# Ranking nanobody variants against barstar

The target was barstar (barnase inhibitor) from Thioalkalivibrio.

Target sequence: MPPPADPSTLPDWLAGPEPLLELPGGSDPAAVLDALRHGSLDAQHVDLVGVADKAMLLDRLHQALGFGAWFGFNWDALEEALFGPENRSGPERVLVVTGFEGFRERDPAAAEVFVDILRTVARTPGSGLRGAVLVH

Starting nanobody, numbered sequentially along the chain: EVQLVESGGGVVQPGGSLRLSCAASGFAISLFSMYWYRQAAGIERELIASIFPAGIISYVDSVKGRFTISRDNSENTMYLQMNSLRAEDTGLYYCAAYNQIGILSLYYWGQGTLVTVSS

Structure prediction before any mutation:
Amino acid sequence: MPPPADPSTLPDWLAGPEPLLELPGGSDPAAVLDALRHGSLDAQHVDLVGVADKAMLLDRLHQALGFGAWFGFNWDALEEALFGPENRSGPERVLVVTGFEGFRERDPAAAEVFVDILRTVARTPGSGLRGAVLVH
Amino acid sequence: EVQLVESGGGVVQPGGSLRLSCAASGFAISLFSMYWYRQAAGIERELIASIFPAGIISYVDSVKGRFTISRDNSENTMYLQMNSLRAEDTGLYYCAAYNQIGILSLYYWGQGTLVTVSS
Repeated sequence: MPPPADPSTLPDWLAGPEPLLELPGGSDPAAVLDALRHGSLDAQHVDLVGVADKAMLLDRLHQALGFGAWFGFNWDALEEALFGPENRSGPERVLVVTGFEGFRERDPAAAEVFVDILRTVARTPGSGLRGAVLVH
Repeated sequence: EVQLVESGGGVVQPGGSLRLSCAASGFAISLFSMYWYRQAAGIERELIASIFPAGIISYVDSVKGRFTISRDNSENTMYLQMNSLRAEDTGLYYCAAYNQIGILSLYYWGQGTLVTVSS
């Protein structure tokens, strides 16, 4: 059966092509990470709780995803880093993002650019990024 | 164990200067993203300045050009130099620290130091 056009659960999302999933409040990020890893995905946690702007977002991504000292702290650098040396063969990557709603409220323009970059990279063949799960 | 202790607050005239310190213990500030927040009465805390492990610094527009964040890793202390102070800078100033290890987020806050700008 084809997956729903707008999946609302982790299993439906995994079965379909959509880069982003937003999980409702009360979901446990550790359980989401475990489920993705049991599904043979390389799941990485990105914590955006308290993130107020673009600079802080880029720092959190730098810390969480282990970008090197070369990281330039701009949107182009983020897009390049998400492709990075990790564009080799291996399990697809998924970002498990906590605190996204709060960040979106504080800096909606930066939140939109971040989401657009995630979609662009995830939809690019060879990137190795499956997408992101936003845990509210 | 882990502590952030702010100091240097006080009463100052408009146009004056203050230097705040944030002394850290229990962790190395060089490994953490460090922040200054302020809170005026009846308002949510607002981020005003950031210094990241890579040395990148960011300010909100309202303090840009007047405030300078810095750190001294050997003293494990962060500073905020505040110049050209205005009445609207009055508030409780907090330092904060953040780092992530796997799924563990380490978020530490100080108790705050009061800055009053009045004529």

Every structure and every verdict on binding here was predicted by computation, and none was measured.

## Trial 1: Q100A

We began in CDR3, where the binder's Gln100 hydrogen-bonded to the backbone of target His45 and rested against target Ala64. Against the starting design, our first baseline, the Q100A variant lost heavily on predicted affinity.

The binder could no longer be placed on the target with confidence. Alanine probably offered too little here, having neither the reach of glutamine nor a polar tip.

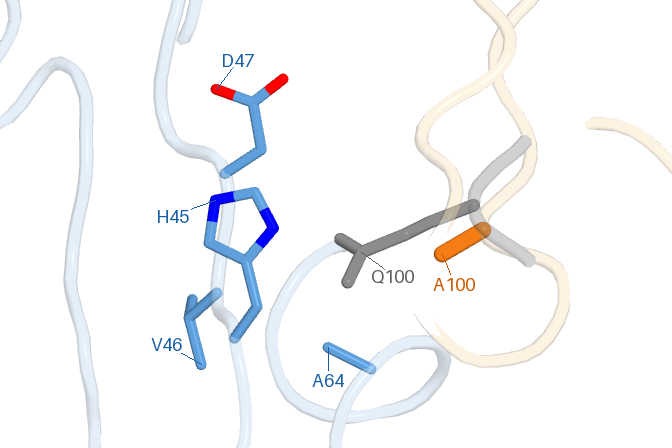
Q100A beside target His45, Val46, Asp47 and Ala64, with the old side chain in gray, the new one in orange and target residues in blue. Each close-up shows one of several predicted models, with close polar atoms joined by dashes; a bond that most other predictions lack is treated as absent in the text.

## Trial 2: N99R

One position earlier, the binder's Asn99 only grazed target Gln63. Following N99R, the nanobody was predicted to bind more strongly, and this variant became the baseline.

Arg99 also just grazed Gln63, so the contacts did not explain the gain. An added positive charge may have suited this acidic target, although no salt bridge appeared.

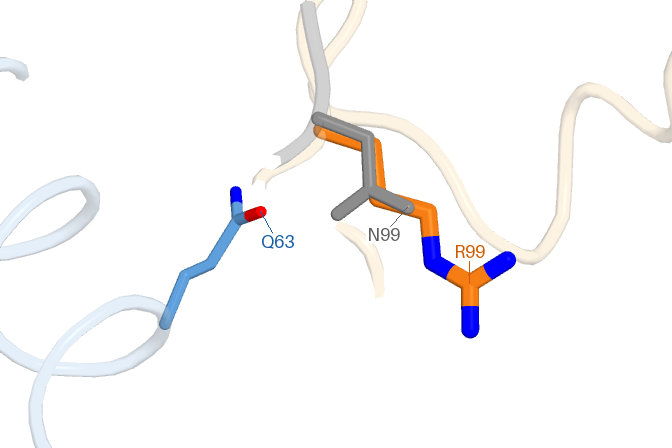
N99R beside target Gln63.

## Trial 3: F52T+R99K+Q100N

In CDR2, the binder's Phe52 lay against target Ala55 and Asp59. In CDR3, Arg99 brushed target Gln63, while Gln100 kept its earlier contacts and also bonded to Gln63 through its own backbone. For F52T+R99K+Q100N, computed affinity was far lower than the baseline's.

No reliable complex emerged. Losing an aromatic ring and shortening the amide side chain could each have hurt, but the mutations could not be judged separately.

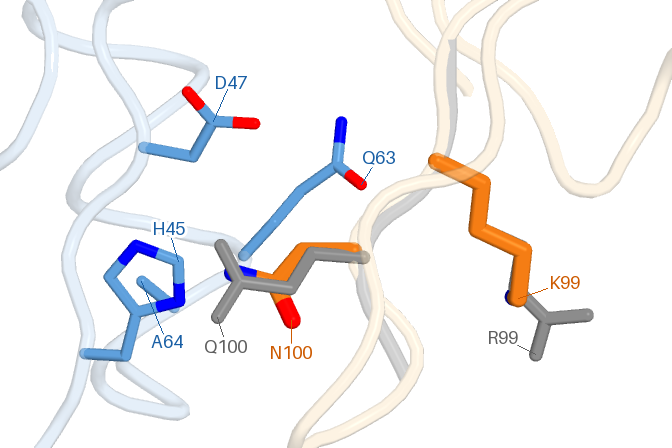
Q100N and R99K laid onto the earlier design's pose, near target His45, Asp47, Gln63 and Ala64.

## Trial 4: S33T

Over in CDR1, the binder's Ser33 hydrogen-bonded to target Asp59 and Gln63, a helical turn apart. Threonine kept the hydroxyl and added a methyl group. Against the baseline, the S33T variant lost by a wide margin on modelled affinity.

Its position on the target became uncertain. The likely reading was a tight site, where even a methyl could crowd the helix or turn the hydroxyl away from its partners.

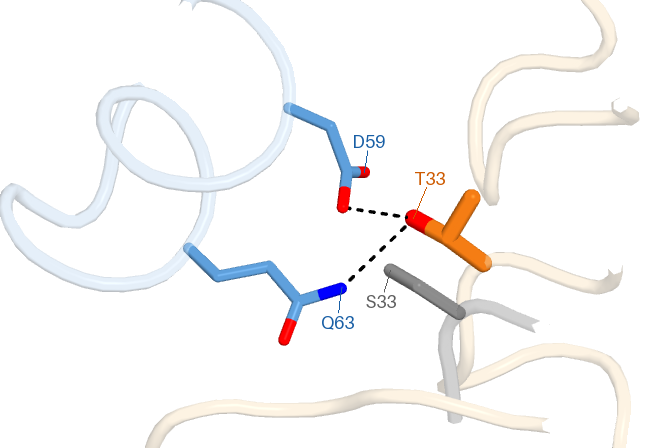
S33T beside target Asp59 and Gln63.

## Trial 5: Y35H+F52W+S105Y

This trial touched all three binder loops. Tyr35 in CDR1 leaned on target Met56, Phe52 in CDR2 covered target Ala55 and Asp59, and Ser105 in CDR3 hydrogen-bonded to target Asp47. Following Y35H+F52W+S105Y, the nanobody was expected to bind much more weakly.

There was no dependable structure to inspect. The larger side chains at 52 and 105 may have crowded the interface, and histidine may have offered Met56 less nonpolar surface.

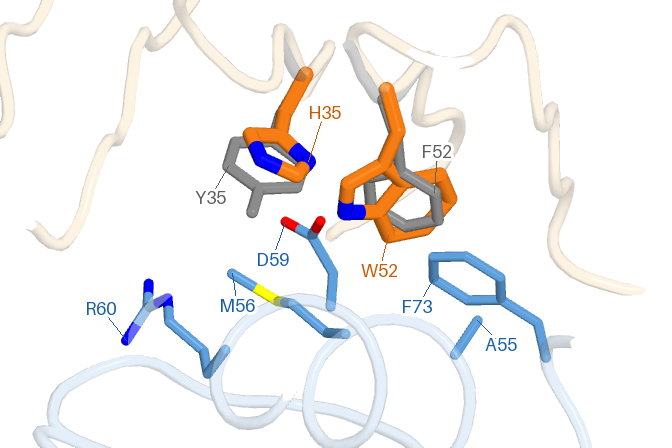
F52W and Y35H laid onto the earlier design's pose, near target Ala55, Met56, Asp59, Arg60 and Phe73.

## Trial 6: S58R+Y98W+Q100L

The binder's Ser58, in CDR2, made glancing contact with target Ala55. In CDR3, Tyr98 lay against target Arg60 and Gln63, and Gln100 linked the target's strand at His45 to its helix at Gln63 and Ala64. For S58R+Y98W+Q100L, predicted affinity fell far below the baseline's.

No convincing binding arrangement was found. Leucine's side chain could not hydrogen-bond, but the added bulk at 58 or 98 was also a plausible cause.

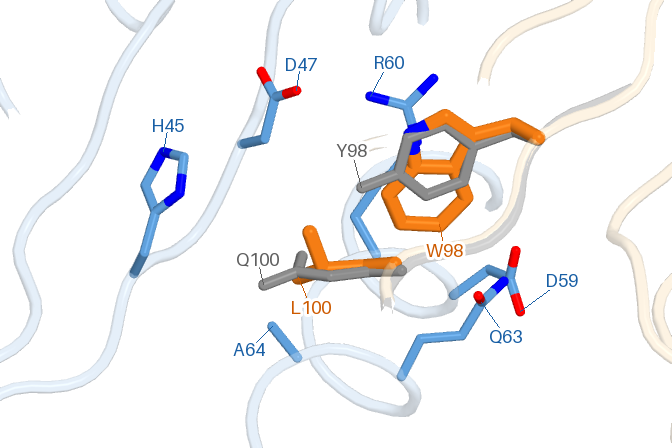
Y98W and Q100L laid onto the earlier design's pose, near target His45, Asp47, Asp59, Arg60, Gln63 and Ala64.

## Trial 7: Y98K+Q100S+I103L

Here everything lay in CDR3: Tyr98 on target Arg60 and Gln63, Gln100 between the target's strand and helix, and Ile103 lightly touching target Leu33 and His45. Against the baseline, the Y98K+Q100S+I103L variant lost badly on computed affinity.

The model did not settle on a complex. Lysine might have been repelled by target Arg60, and serine might have fallen short of the strand, though neither idea was tested alone.

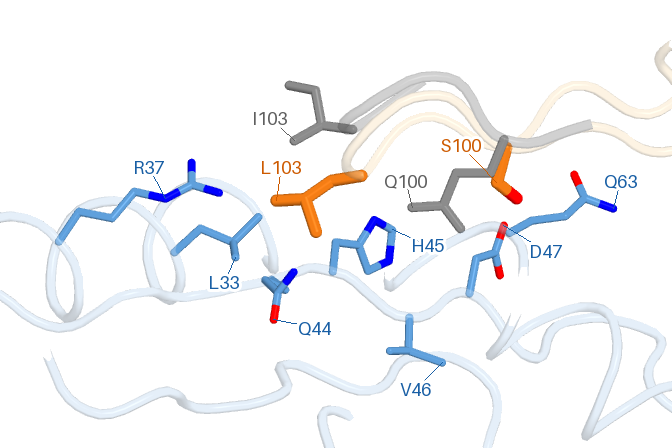
Q100S and I103L laid onto the earlier design's pose, near target residues including Leu33, His45, Asp47 and Gln63.

## Trial 8: P53A

Back in CDR2, the binder's Pro53 scarcely reached target Asp59. Following P53A, the nanobody was predicted to bind more tightly, so the baseline now carried N99R+P53A.

Ala53 made the same faint contact, but its neighbor Ala54 now settled against target Phe73. Removing proline's constraint on the backbone may have let the loop approach that ring.

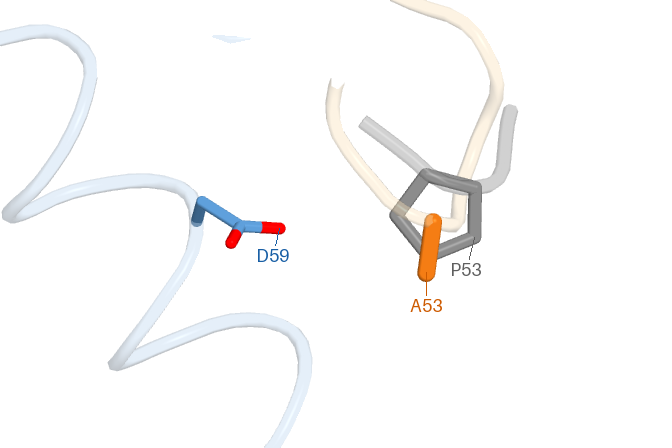
P53A beside target Asp59.

## Trial 9: S33R

We returned to the binder's Ser33, the hydrogen-bond partner of target Asp59 and Gln63, this time with a long, positive replacement. For S33R, modelled affinity was far lower than the baseline's.

The variant had no trustworthy placement. Arginine can pair with aspartate, but as with threonine, there was probably no room for more than serine.

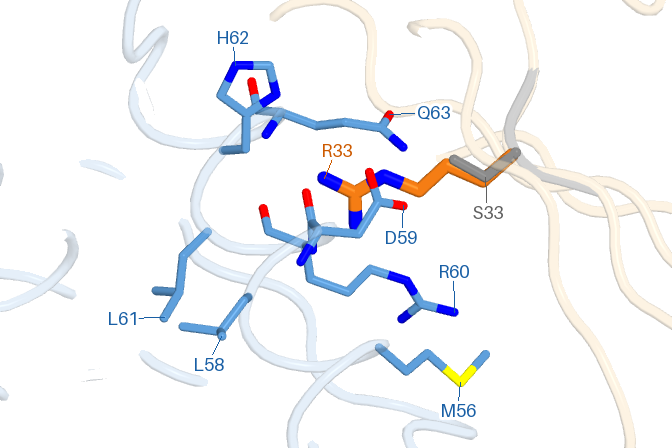
S33R laid onto the earlier design's pose, near target residues including Met56, Asp59, Arg60, His62 and Gln63.

## Trial 10: Y98T

Next the binder's Tyr98, which rested on target Arg60 and Gln63, changed on its own. Against the baseline, the Y98T variant lost a great deal of predicted affinity.

Thr98 hardly reached either residue. Binder Gln100 gained a hydrogen bond to the backbone of target Asp47, but that did not compensate. The long arginine and glutamine side chains apparently needed a broad ring to lie against.

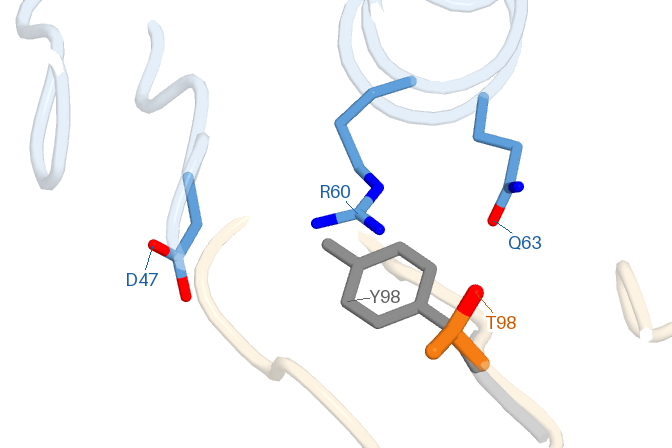
Y98T beside target Asp47, Arg60 and Gln63.

## Trial 11: Y35M

The binder's Tyr35 presented its ring to target Met56. Following Y35M, the nanobody was expected to bind more weakly than the baseline.

Met35 still touched Met56, and binder Tyr37 gained a hydrogen bond to the backbone of target Gly50, so the contacts alone did not explain the loss. Perhaps a flexible chain supported Met56 less well than a rigid ring.

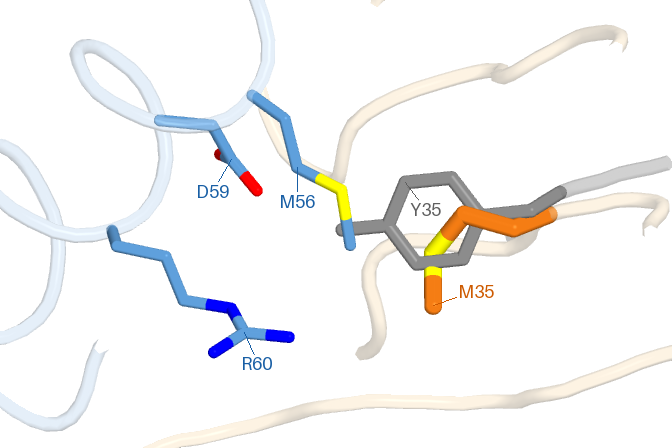
Y35M beside target Met56, Asp59 and Arg60.

## Trial 12: I56V+Y98F+L104I

The binder's Ile56, in CDR2, sat against target Phe73. In CDR3, Tyr98 lay on target Arg60 and Gln63, while Leu104 had no lasting contact with the target. For I56V+Y98F+L104I, computed affinity was higher than the baseline's, and all three mutations were carried forward.

Val56 and Phe98 kept their predecessors' partners, and Ile104 still had none. Binder Gln100 gained a bond to the backbone of target Asp47, as it had with Y98T. Taken together, those trials suggested that the ring at 98 mattered and its hydroxyl was dispensable, though no single mutation could be credited with this gain.

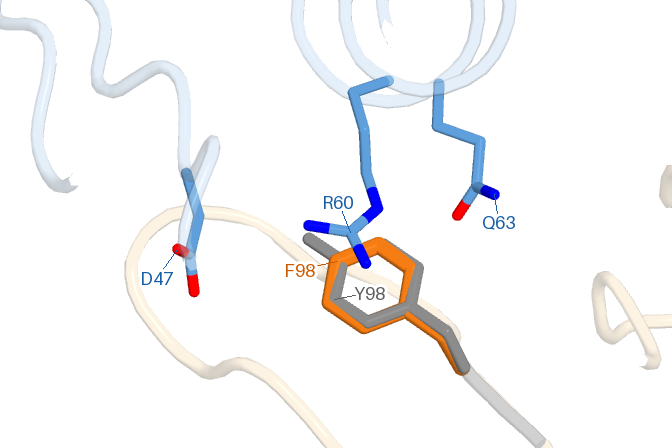
Y98F beside target Asp47, Arg60 and Gln63.

## Trial 13: F52W

In this baseline, the binder's Phe52 nestled against target Ala55, Met56 and Asp59. Tryptophan offered a larger aromatic surface. Against the baseline, the F52W variant lost heavily on modelled affinity.

No credible complex remained, probably because the double ring did not fit against the helix. This mutation might therefore have been enough to sink trial 5, although the baseline differed there.

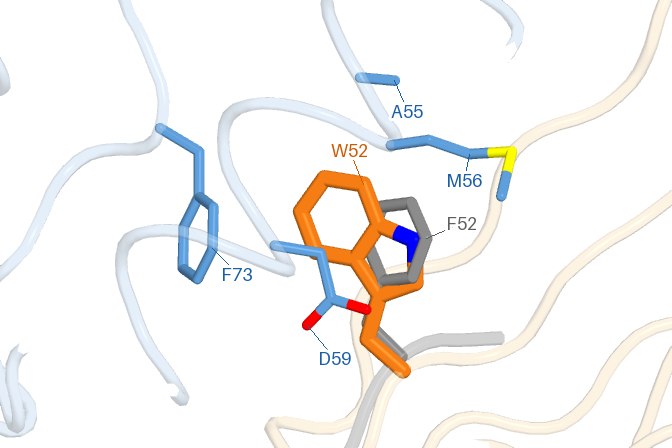
F52W beside target Ala55, Met56, Asp59 and Phe73.

## Trial 14: Q100H

By now the binder's Gln100 hydrogen-bonded to the backbone of target His45 and Asp47, used its own backbone to bond to target Gln63, and touched target Ala64. Following Q100H, the nanobody was predicted to bind more weakly.

His100 preserved all of those contacts and added packing against His45 and Asp47, which left the loss unexplained. A rigid ring may have made the same bonds with poorer geometry.

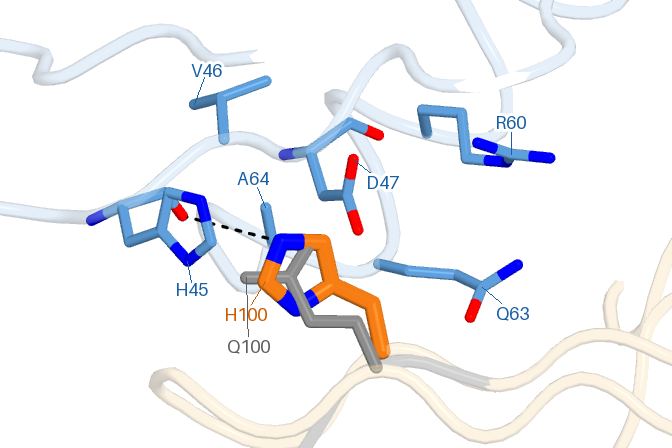
Q100H beside target His45, Val46, Asp47, Arg60, Gln63 and Ala64.

## Trial 15: Q100D

The same Gln100, with its amide on the target backbone at His45 and Asp47, was exchanged for a shorter, acidic residue. For Q100D, expected affinity was lower than the baseline's.

Asp100 kept the backbone bond to target Gln63 and lay against Gln63 and Ala64, but lost the bonds to the strand. New hydrogen bonds from binder Tyr107 to target Arg60 and the backbone of Val49 did not make up the difference. Aspartate probably lacked the necessary reach and hydrogen-bond donor, and its charge may have been unwelcome near target Asp47.

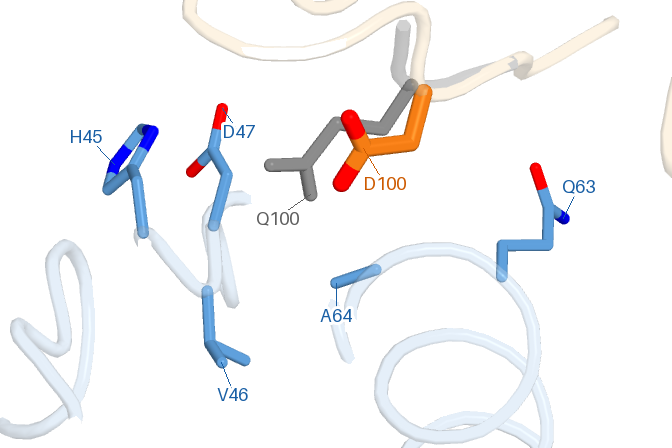
Q100D beside target His45, Val46, Asp47, Gln63 and Ala64.

## The final design

The best design in the series carried N99R+P53A+I56V+Y98F+L104I. It ranked far above the start in predicted binding, and its interface was modelled with confidence.

Final sequence: EVQLVESGGGVVQPGGSLRLSCAASGFAISLFSMYWYRQAAGIERELIASIFAAGVISYVDSVKGRFTISRDNSENTMYLQMNSLRAEDTGLYYCAAFRQIGIISLYYWGQGTLVTVSS

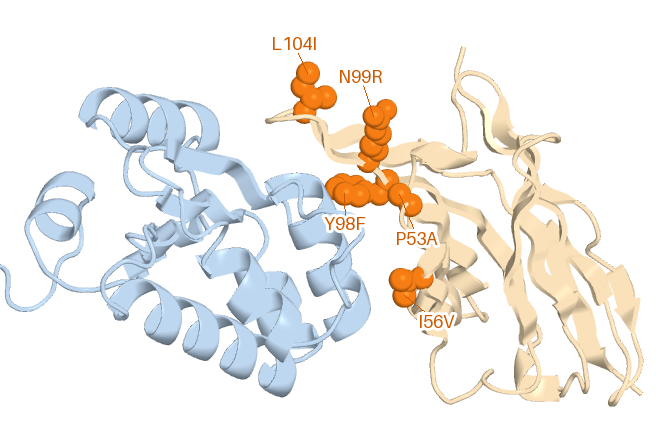
The whole final complex, with the target in pale blue, the binder in pale orange and the side chains that differ from the start as orange spheres.

## What this target asked of a binder

Along the target helix from Ala55 to Ala64, the predictions favored aromatic rings around a small polar residue. Binder Tyr35 covered target Met56, Phe52 met target Ala55, Met56 and Asp59, and Phe98 lay on target Arg60 and Gln63. Among them, binder Ser33 hydrogen-bonded to target Asp59 and Gln63.

At the neighboring target strand, they favored glutamine at binder position 100, long enough to bond to the backbone of His45 and Asp47. Binder Ser105 and Tyr107 also bonded to target Asp47, while Ile103 touched target His45. Nonpolar side chains met the target's loops, with binder Ala54 and Val56 on Phe73 and framework Leu47 on Ala52. These supporting positions were never varied alone. At the margins, the predictions preferred alanine to proline at binder position 53, and arginine to asparagine at 99.

They argued against enlarging binder Ser33 or Phe52, removing the ring at 35 or 98, and replacing Gln100. Extra contacts did not reliably raise predicted affinity, and the size and shape of each side chain seemed to matter more.